Changing a minibinder against an AhpD family protein

The target was an alkylhydroperoxidase AhpD family core domain-containing protein from the Terrabacteria group.

Target sequence: MSGPGTDLARPRVAVTSAAPELYQKLIDLHVTAERQAVEAGLAAGLVALVRVRASQLNGCAFCVDLHTSEAAGHGEDTRRLHALPVWRESGLFTARERAALALTEAITLLAETRVPDAVYATAAAEFSEPELAQLVWAVTVINAFNRLAVTSRIGPRPR

Starting minibinder: DDDDEDFEIYAAFFDAEEGGFPKQLRIFAGKYFVKFYFENDKVYKLTSEEDKVEEISYDELLEILDELEEIAKKYGETDEFEEIYKYLERR

Folding the sequences together gives this model.
């Protein structure tokens, strides 16, 4: 450090703008993954809910804001969204939703959890093989977006 | 400022190329939203009111946009639609 000044306030690289071809491929992947998840039988509201949960765990303010709005658009009520961080202690989520949330957390925290057999088995009991595959893809894709956004320090959308 | 009675409409465009045709267009209108997916010269629609993805024609896309614009005009919120149409004409 050469002295007191503005060096500590430098903005971070906007990784998506710096690599537009990679970002385009990620957007294409997201578009296909979302369409196929719904076609396989995953409710669009459930997909939004797991995206919010993954984004909360990863600390992605931009993604939480965006996907909370999407969840509300699919009829999600405020009480359930407020309870989402503590869903294990809440009676507001169905067995199918709880299975998806547990799997989402395990996949998101992969290095710590390695997706335990019990968590996988619970999800496999609630979701068909095509649905489960699409759920895993949806969680994987949101984690990729979370990493890009958090690394670049992107905040919530302006009003 | 965030009164529940306030109606807002806004759009989000996802593309990787500046000035290119969008990969996804999201339109929020109050609690309603619609997503349009643009894949392989096809258009797909997902709305807040339906739990399914539906292939639509480009004419249907324009009809939905016209309906949303009429709603926005009723509430004096039309600025976003000029940008939406301009963006969609970039092909």
């Amino acid at each position: 450090m050469s002295g007191p000044g503005t060096d500590l306030a430098r903005p971070r690289v906007a990784v998506t703008s710096a690599a537009p071809e990679l970002y385009q491929k990620l957007i294409d992947l997201h578009v296909t993954a979302e369409r196929q998840a719904v076609e396989a039988g995953l409710a669009a509201g459930l997909v939004a809910l797991v995206r919010v949960r993954a984004s909360q765990l990863n600390g992605c303010a931009f993604c939480v804001d965006l996907h909370t709005s999407e969840a509300a658009g699919h009829g999600e009520d405020t009480r359930r969204l407020h309870a989402l961080p503590v869903w294990r202690e809440s009676g507001l989520f169905t067995a199918r939703e709880r299975a998806a949330l547990a799997l989402t957390e395990a996949i998101t925290l992969l290095a710590e959890t390695r997706v335990p057999d019990a968590v996988y088995a619970t999800a496999a009991a609630e979701f068909s093989e095509p649905e489960l595959a699409q759920l895993v893809w949806a969680v994987t894709v949101i984690n990729a977006f979370n990493r890009l956004a958090v690394t670049s320090r992107i905040g919530p959308r302006p009003r | 400022d965030d009164d529940d009675e306030d109606f807002e409409i806004y759009a989000a465009f996802f593309d990787a190329e500046e000035g290119g045709f969008p990969k996804q267009l999201r339109i929020f209108a109050g609690k309603y939203f619609v997503k349009f997916y643009f894949e392989n010269d096809k258009v797909y629609k997902l709305t807040s009111e339906e739990d399914k993805v539906e292939e639509i024609s480009y004419d249907e896309l324009l009809e939905i946009l016209d309906e949303l614009e009429e709603i926005a005009k009723k509430y004096g919120e039309t600025d976003e639609f000029e940008e939406i149409y301009k963006y969609l004409e970039r092909r």

All the structures and outcomes here were predicted by a model, and none was checked by experiment.

Design 1. When F33I/V53E was applied to the starting binder, the first parent, binding was predicted to weaken. F33I replaced an aromatic ring in the binder's third strand with a smaller, branched side chain, and V53E put a negative charge at a hydrophobic loop position. The model could not place either binder reliably on the target, so there were no contacts to compare, and neither change could be blamed separately.

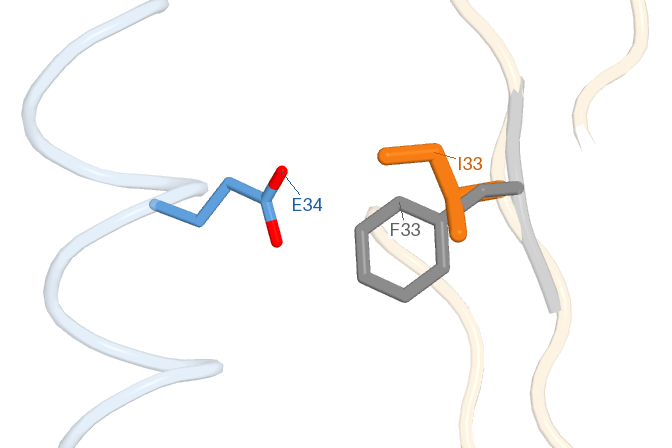
F33I near target E34, with the old binder laid onto the new pose; in the close-ups the old side chain is gray, the new one orange and the target's residues blue. The close-ups each come from a single predicted structure, whose polar contacts are dashed; the discussion ignores those that don't recur across predictions.

Design 2. The binder was modified with G20Q, and its predicted affinity held about steady. This gave a flexible loop glycine a polar side chain that could donate and accept hydrogen bonds. The binder's placement was uncertain with either residue, so the result said little about what this loop might face. The parent stayed as it was.

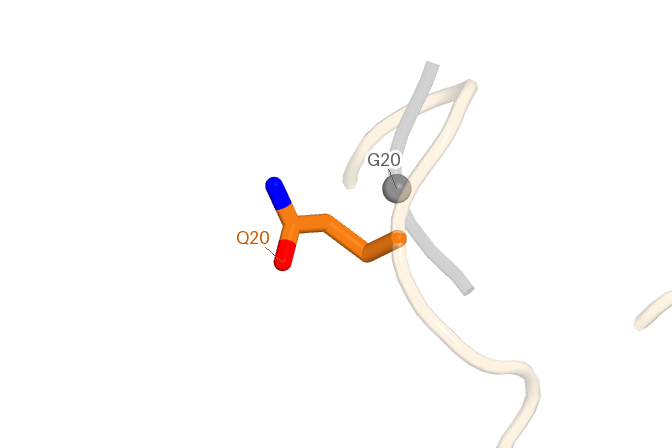
G20Q, with no target residue close enough to be drawn.

Design 3. According to the prediction, the D51G variant bound worse than the parent. The change removed a carboxylate from a binder loop and gave the backbone more freedom. Aspartate often steadies turns by hydrogen bonding to nearby backbone, which may have mattered, but there was no dependable model of the complex to support that explanation.

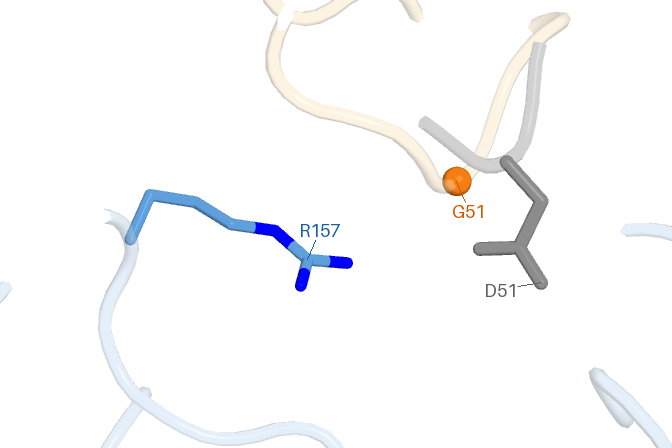
D51G near target R157, with the old binder laid onto the new pose.

Design 4. With K23N/E39Q in place, binding was expected to weaken. A positive charge in the binder's second strand and a negative charge in its third both became neutral amides, which can form hydrogen bonds but not salt bridges. The binding arrangement was still unresolved, so the loss could not be traced to a contact or to one of the changes.

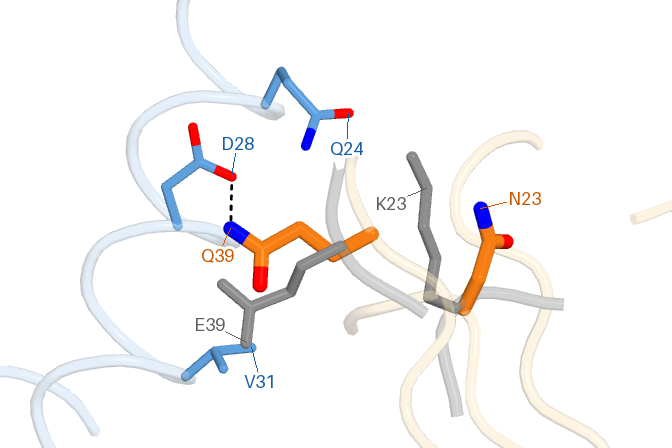
K23N/E39Q with target Q24, D28 and V31, the old binder laid onto the new pose.

Design 5. The next changes were R26A/K31F, and the computed affinity fell. Both removed positive charge from the binder, leaving a methyl group in the second strand and an aromatic ring in a loop. A more hydrophobic surface generally helps only when it meets a matching patch, and the model found no convincing fit for either parent or variant.

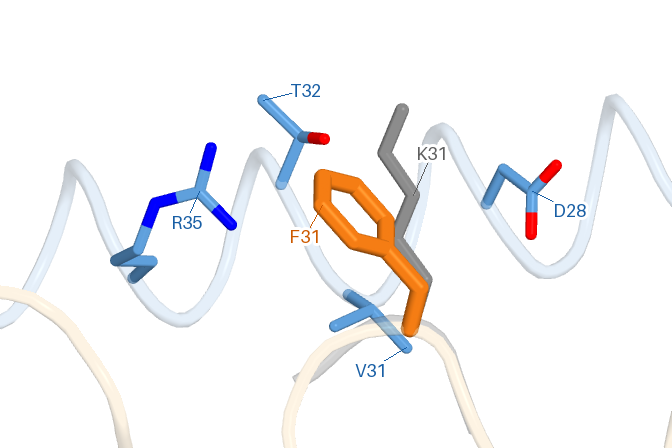
K31F with target D28, V31, T32 and R35, the old binder laid onto the new pose.

Design 6. The D51I variant was predicted to bind less well than the parent. Isoleucine made this binder loop position bulky and hydrophobic, but its position against the target remained uncertain. Since the very different glycine had also done worse, the simplest inference was that aspartate supplied something both lacked, such as charge or side-chain hydrogen bonding.

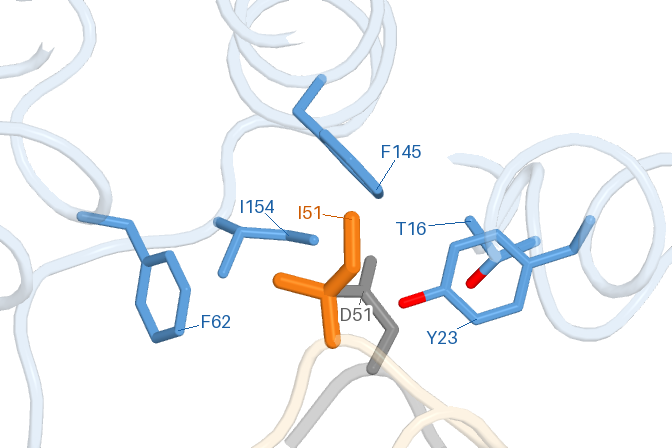
D51I with target T16, Y23, F62, F145 and I154, the old binder laid onto the new pose.

Design 7. When E39D was applied, the modelled binding weakened. The change kept the negative charge in the binder's third strand while shortening the side chain by one methylene. Aspartate has less reach than glutamate and is generally less suited to strands. Either could have contributed, though neither binder was placed well enough to tell.

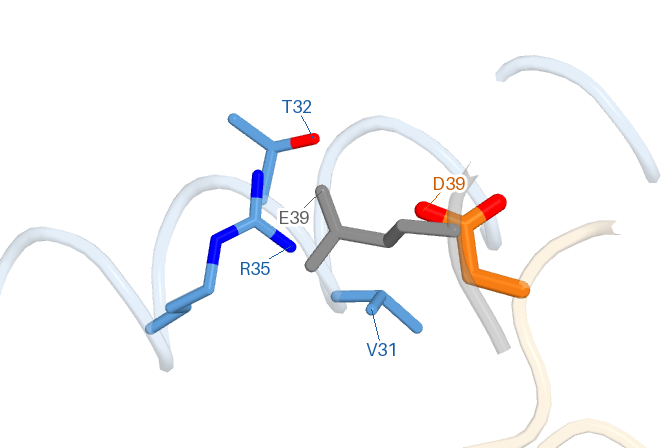
E39D with target V31, T32 and R35.

Design 8. The binder received D15G, and its predicted affinity rose. The parent had lacked a reliable placement, whereas this variant settled against the target, with the backbone of binder G15 hydrogen bonding to Q24 in a target helix. Glycine has no side chain to get in the way and allows backbone angles that most residues disfavor, so it plausibly let the loop approach the helix. Removing the negative charge may also have helped. D15G was carried forward in the new parent.

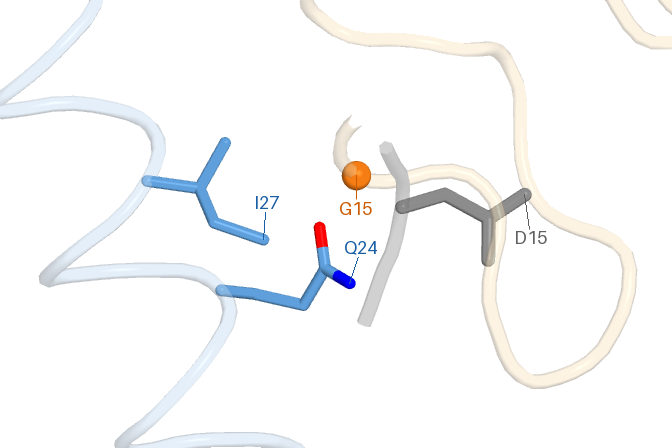
D15G with target Q24 and I27.

Design 9. According to the prediction, the Y10E variant bound better than the parent. Binder Y10, in the first strand, had made no lasting contact with the target, while E10 just grazed target R159. Meanwhile binder R26 came close to target R157, a potentially repulsive pairing. The new contact was too faint to explain much, but a negative charge plausibly suited the target's arginine-rich C-terminal end better than a neutral ring did. Y10E joined D15G in the parent.

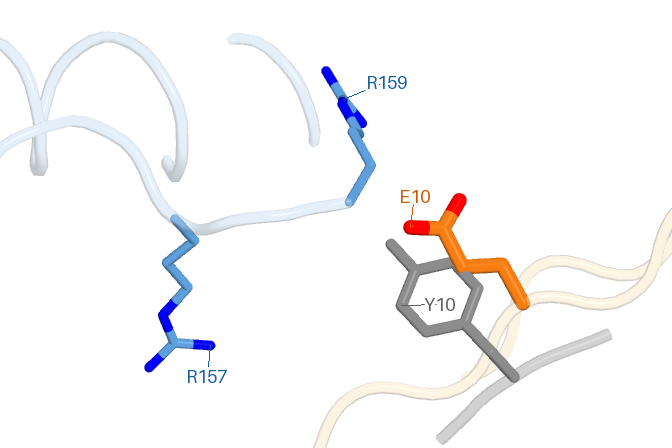
Y10E with target R157 and R159.

Design 10. With L46F applied, binding was predicted to stay about the same. Binder L46, in the fourth strand, had rested against target V38 and H74. The larger phenylalanine kept those contacts and also reached target A44, but binder D51 lost its contact with target A43. The gain and loss may have offset each other. The site seemed to accept either hydrophobic residue without rewarding extra bulk, and the parent kept leucine.

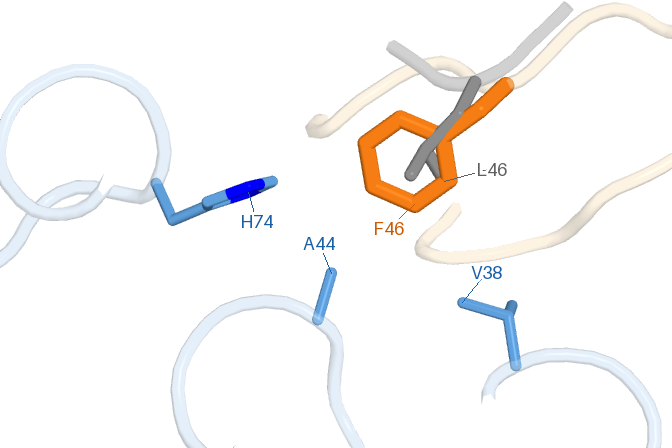
L46F with target V38, A44 and H74.

Design 11. The binder was modified with F33L/E39D, and its expected affinity fell. Binder L33 lay against target G73 and H74, as F33 had. Binder E39 had contacted target V31 and R35, hydrogen bonded to T32 and formed a salt bridge with R35, and of these D39 kept only the salt bridge. Elsewhere, binder E17 gained a hydrogen bond to target Q24 and binder K35 settled against target E34 and E70, while binder K23 lost contact with target Q24 and binder L46 with target H74. The shorter reach of aspartate was the likelier cause, since E39D alone had also done worse, but this design did not separate the changes. Neither was kept.

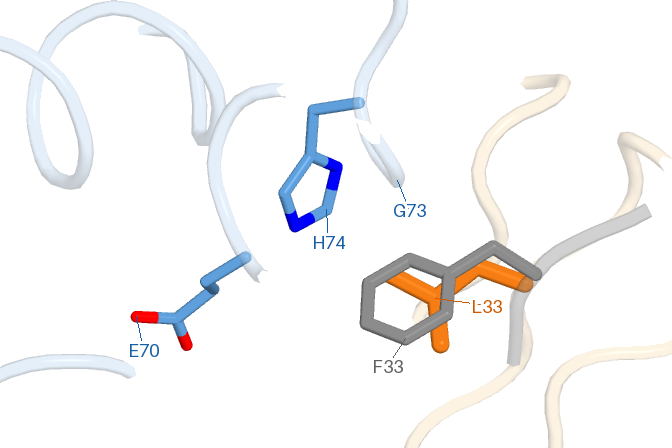
F33L with target E70, G73 and H74.

Design 12. The G15P/E18D variant was predicted to bind far worse than the parent. In the parent's model, binder G15 had lightly brushed target Q24 and I27, and binder E18 had leaned on target P20. P15 only brushed Q24, and the shorter D18 held no regular contact. Proline restricts the backbone and lacks an amide hydrogen, so it may have distorted a loop that had benefited from glycine. The lost contact with P20 could also have mattered, and the two effects could not be separated.

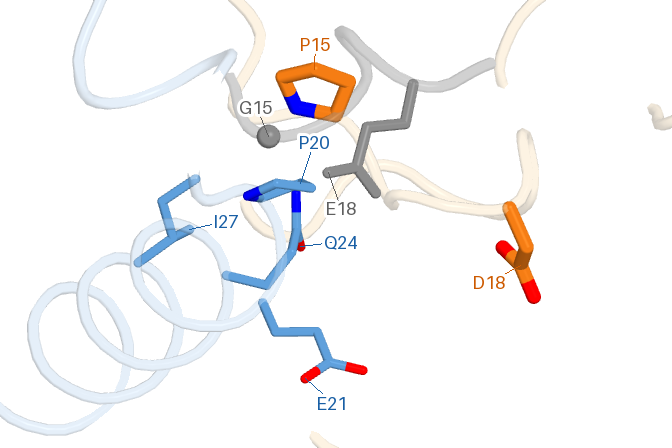
G15P/E18D with target P20, E21, Q24 and I27.

Design 13. When K35R was applied, the predicted binding weakened sharply. Binder K35, in the third strand, had formed a salt bridge with target E34 and a hydrogen bond to target H74, while lying near the positive target R51. The arginine kept the E34 bridge, added one to target E70 and stayed near R51, but lost the bond to H74. Binder R26 also moved away from target R157. These contacts did not readily explain so large a drop. Possibly the broad guanidinium group fitted this mixed-charge site less well than lysine's compact amine. Lysine was retained.

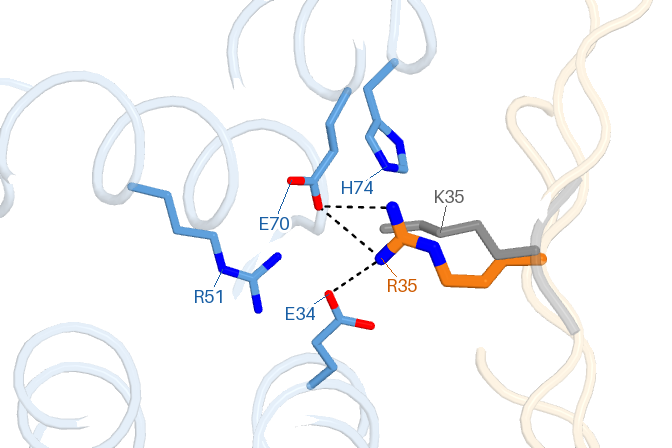
K35R with target E34, R51, E70 and H74.

Design 14. The changes were G20Q/F33L, and the computed affinity rose. Binder G20 had made no persistent contact, whereas Q20 just reached target Q24, and binder L33 covered target G73 and H74 as phenylalanine had. The backbone of binder G15 regained its hydrogen bond to target Q24, and binder Q24 formed one to target H30. Binder R26 shifted from near target R157 to near target R51, and binder L46 lost contact with target H74. The benefit may have come from this small resettling of the interface. Neither change could take the credit, because G20Q had been tried alone only on the poorly placed starting binder and F33L never had been. Both went into the parent.

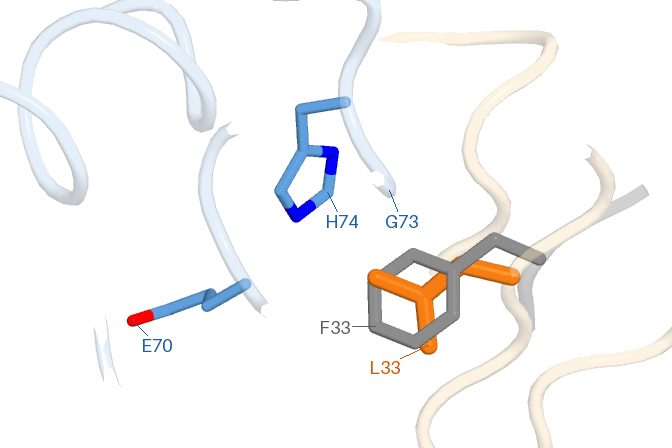
F33L with target E70, G73 and H74.

Design 15. According to the prediction, the D6R variant bound far worse than the parent. This loop position near the binder's N-terminus had no stable target contact with either side chain, although the hydrogen bond from binder Q24 to target H30 disappeared. That alone hardly accounted for the size of the loss. Reversing the charge may have disturbed the binder's own structure or its longer-range electrostatics with the target.

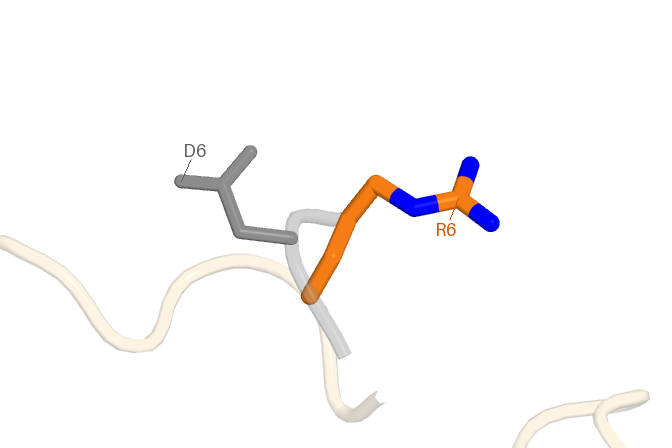
D6R, with no target residue close enough to be drawn.

Design 16. With F13P applied, binding was expected to weaken greatly. Neither residue at this position in the binder's first strand made sustained contact with the target, but the surrounding interface moved. Binder F14 left target L66 for target H30 and F145. Binder R26 moved against L66 and away from target R51, and binder F28 lost target G73. Proline cannot donate a backbone hydrogen bond to a sheet, so it probably distorted the strand, and losing the ring may have loosened the binder's own packing. The change was dropped.

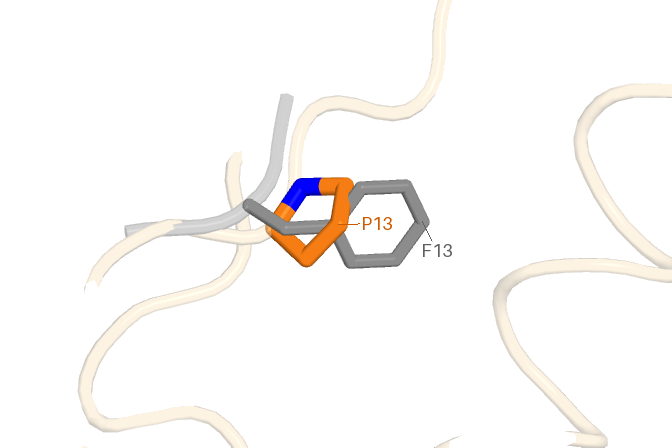
F13P, with no target residue close enough to be drawn.

The best binder overall was design 14, which carried Y10E/D15G/G20Q/F33L. It was predicted to bind far better than the starting binder, and its interface was modelled with confidence.

Final sequence: DDDDEDFEIEAAFFGAEEGQFPKQLRIFAGKYLVKFYFENDKVYKLTSEEDKVEEISYDELLEILDELEEIAKKYGETDEFEEIYKYLERR

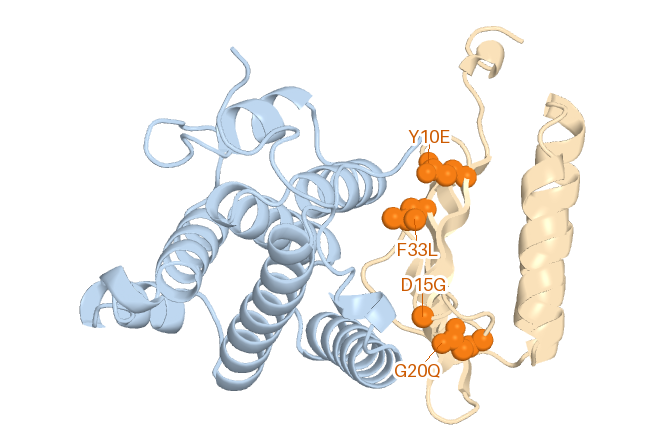
The whole final complex, with the target in pale blue, the binder in pale orange and the side chains that differ from the start as orange spheres.

For this target, the predictions favored a sheet laid across its helices, with charges matched to their neighbors. In the final model, binder K35 bridged target E34 and E70 and hydrogen bonded to H74, and lysine was strongly preferred to arginine there. Binder E39 engaged target V31, T32 and R35, apparently needing the full length of glutamate. Further salt bridges joined binder E10 to target R157, binder K23 to target D28 and binder R26 to target E70. Hydrogen bonds ran from binder Q24 to target H30 and E34, from binder Y37 to target E34, and from binder D51 to the backbone of target A44.

Hydrophobic and aromatic side chains supplied much of the remaining contact. Binder F14 sat on target L66, binder F28 and L33 around target G73, and binder Y44, L46 and V53 along the target stretch from R35 to E39. Leucine and phenylalanine did about equally well at binder position 46. In the nearby binder loop, the predictions favored glycine at 15, with its backbone close to target Q24, and the final model kept binder E18 against target P20.

The changes predicted to be most costly in the binder were K35R, F13P, D6R and the G15P/E18D pair. Shortening binder E39 and replacing binder D51 with glycine or isoleucine were also disfavored, though the single changes were tried only before the binder had a reliable placement. The predictions also favored leaving binder D6 and F13 alone, even though neither made steady contact with the target.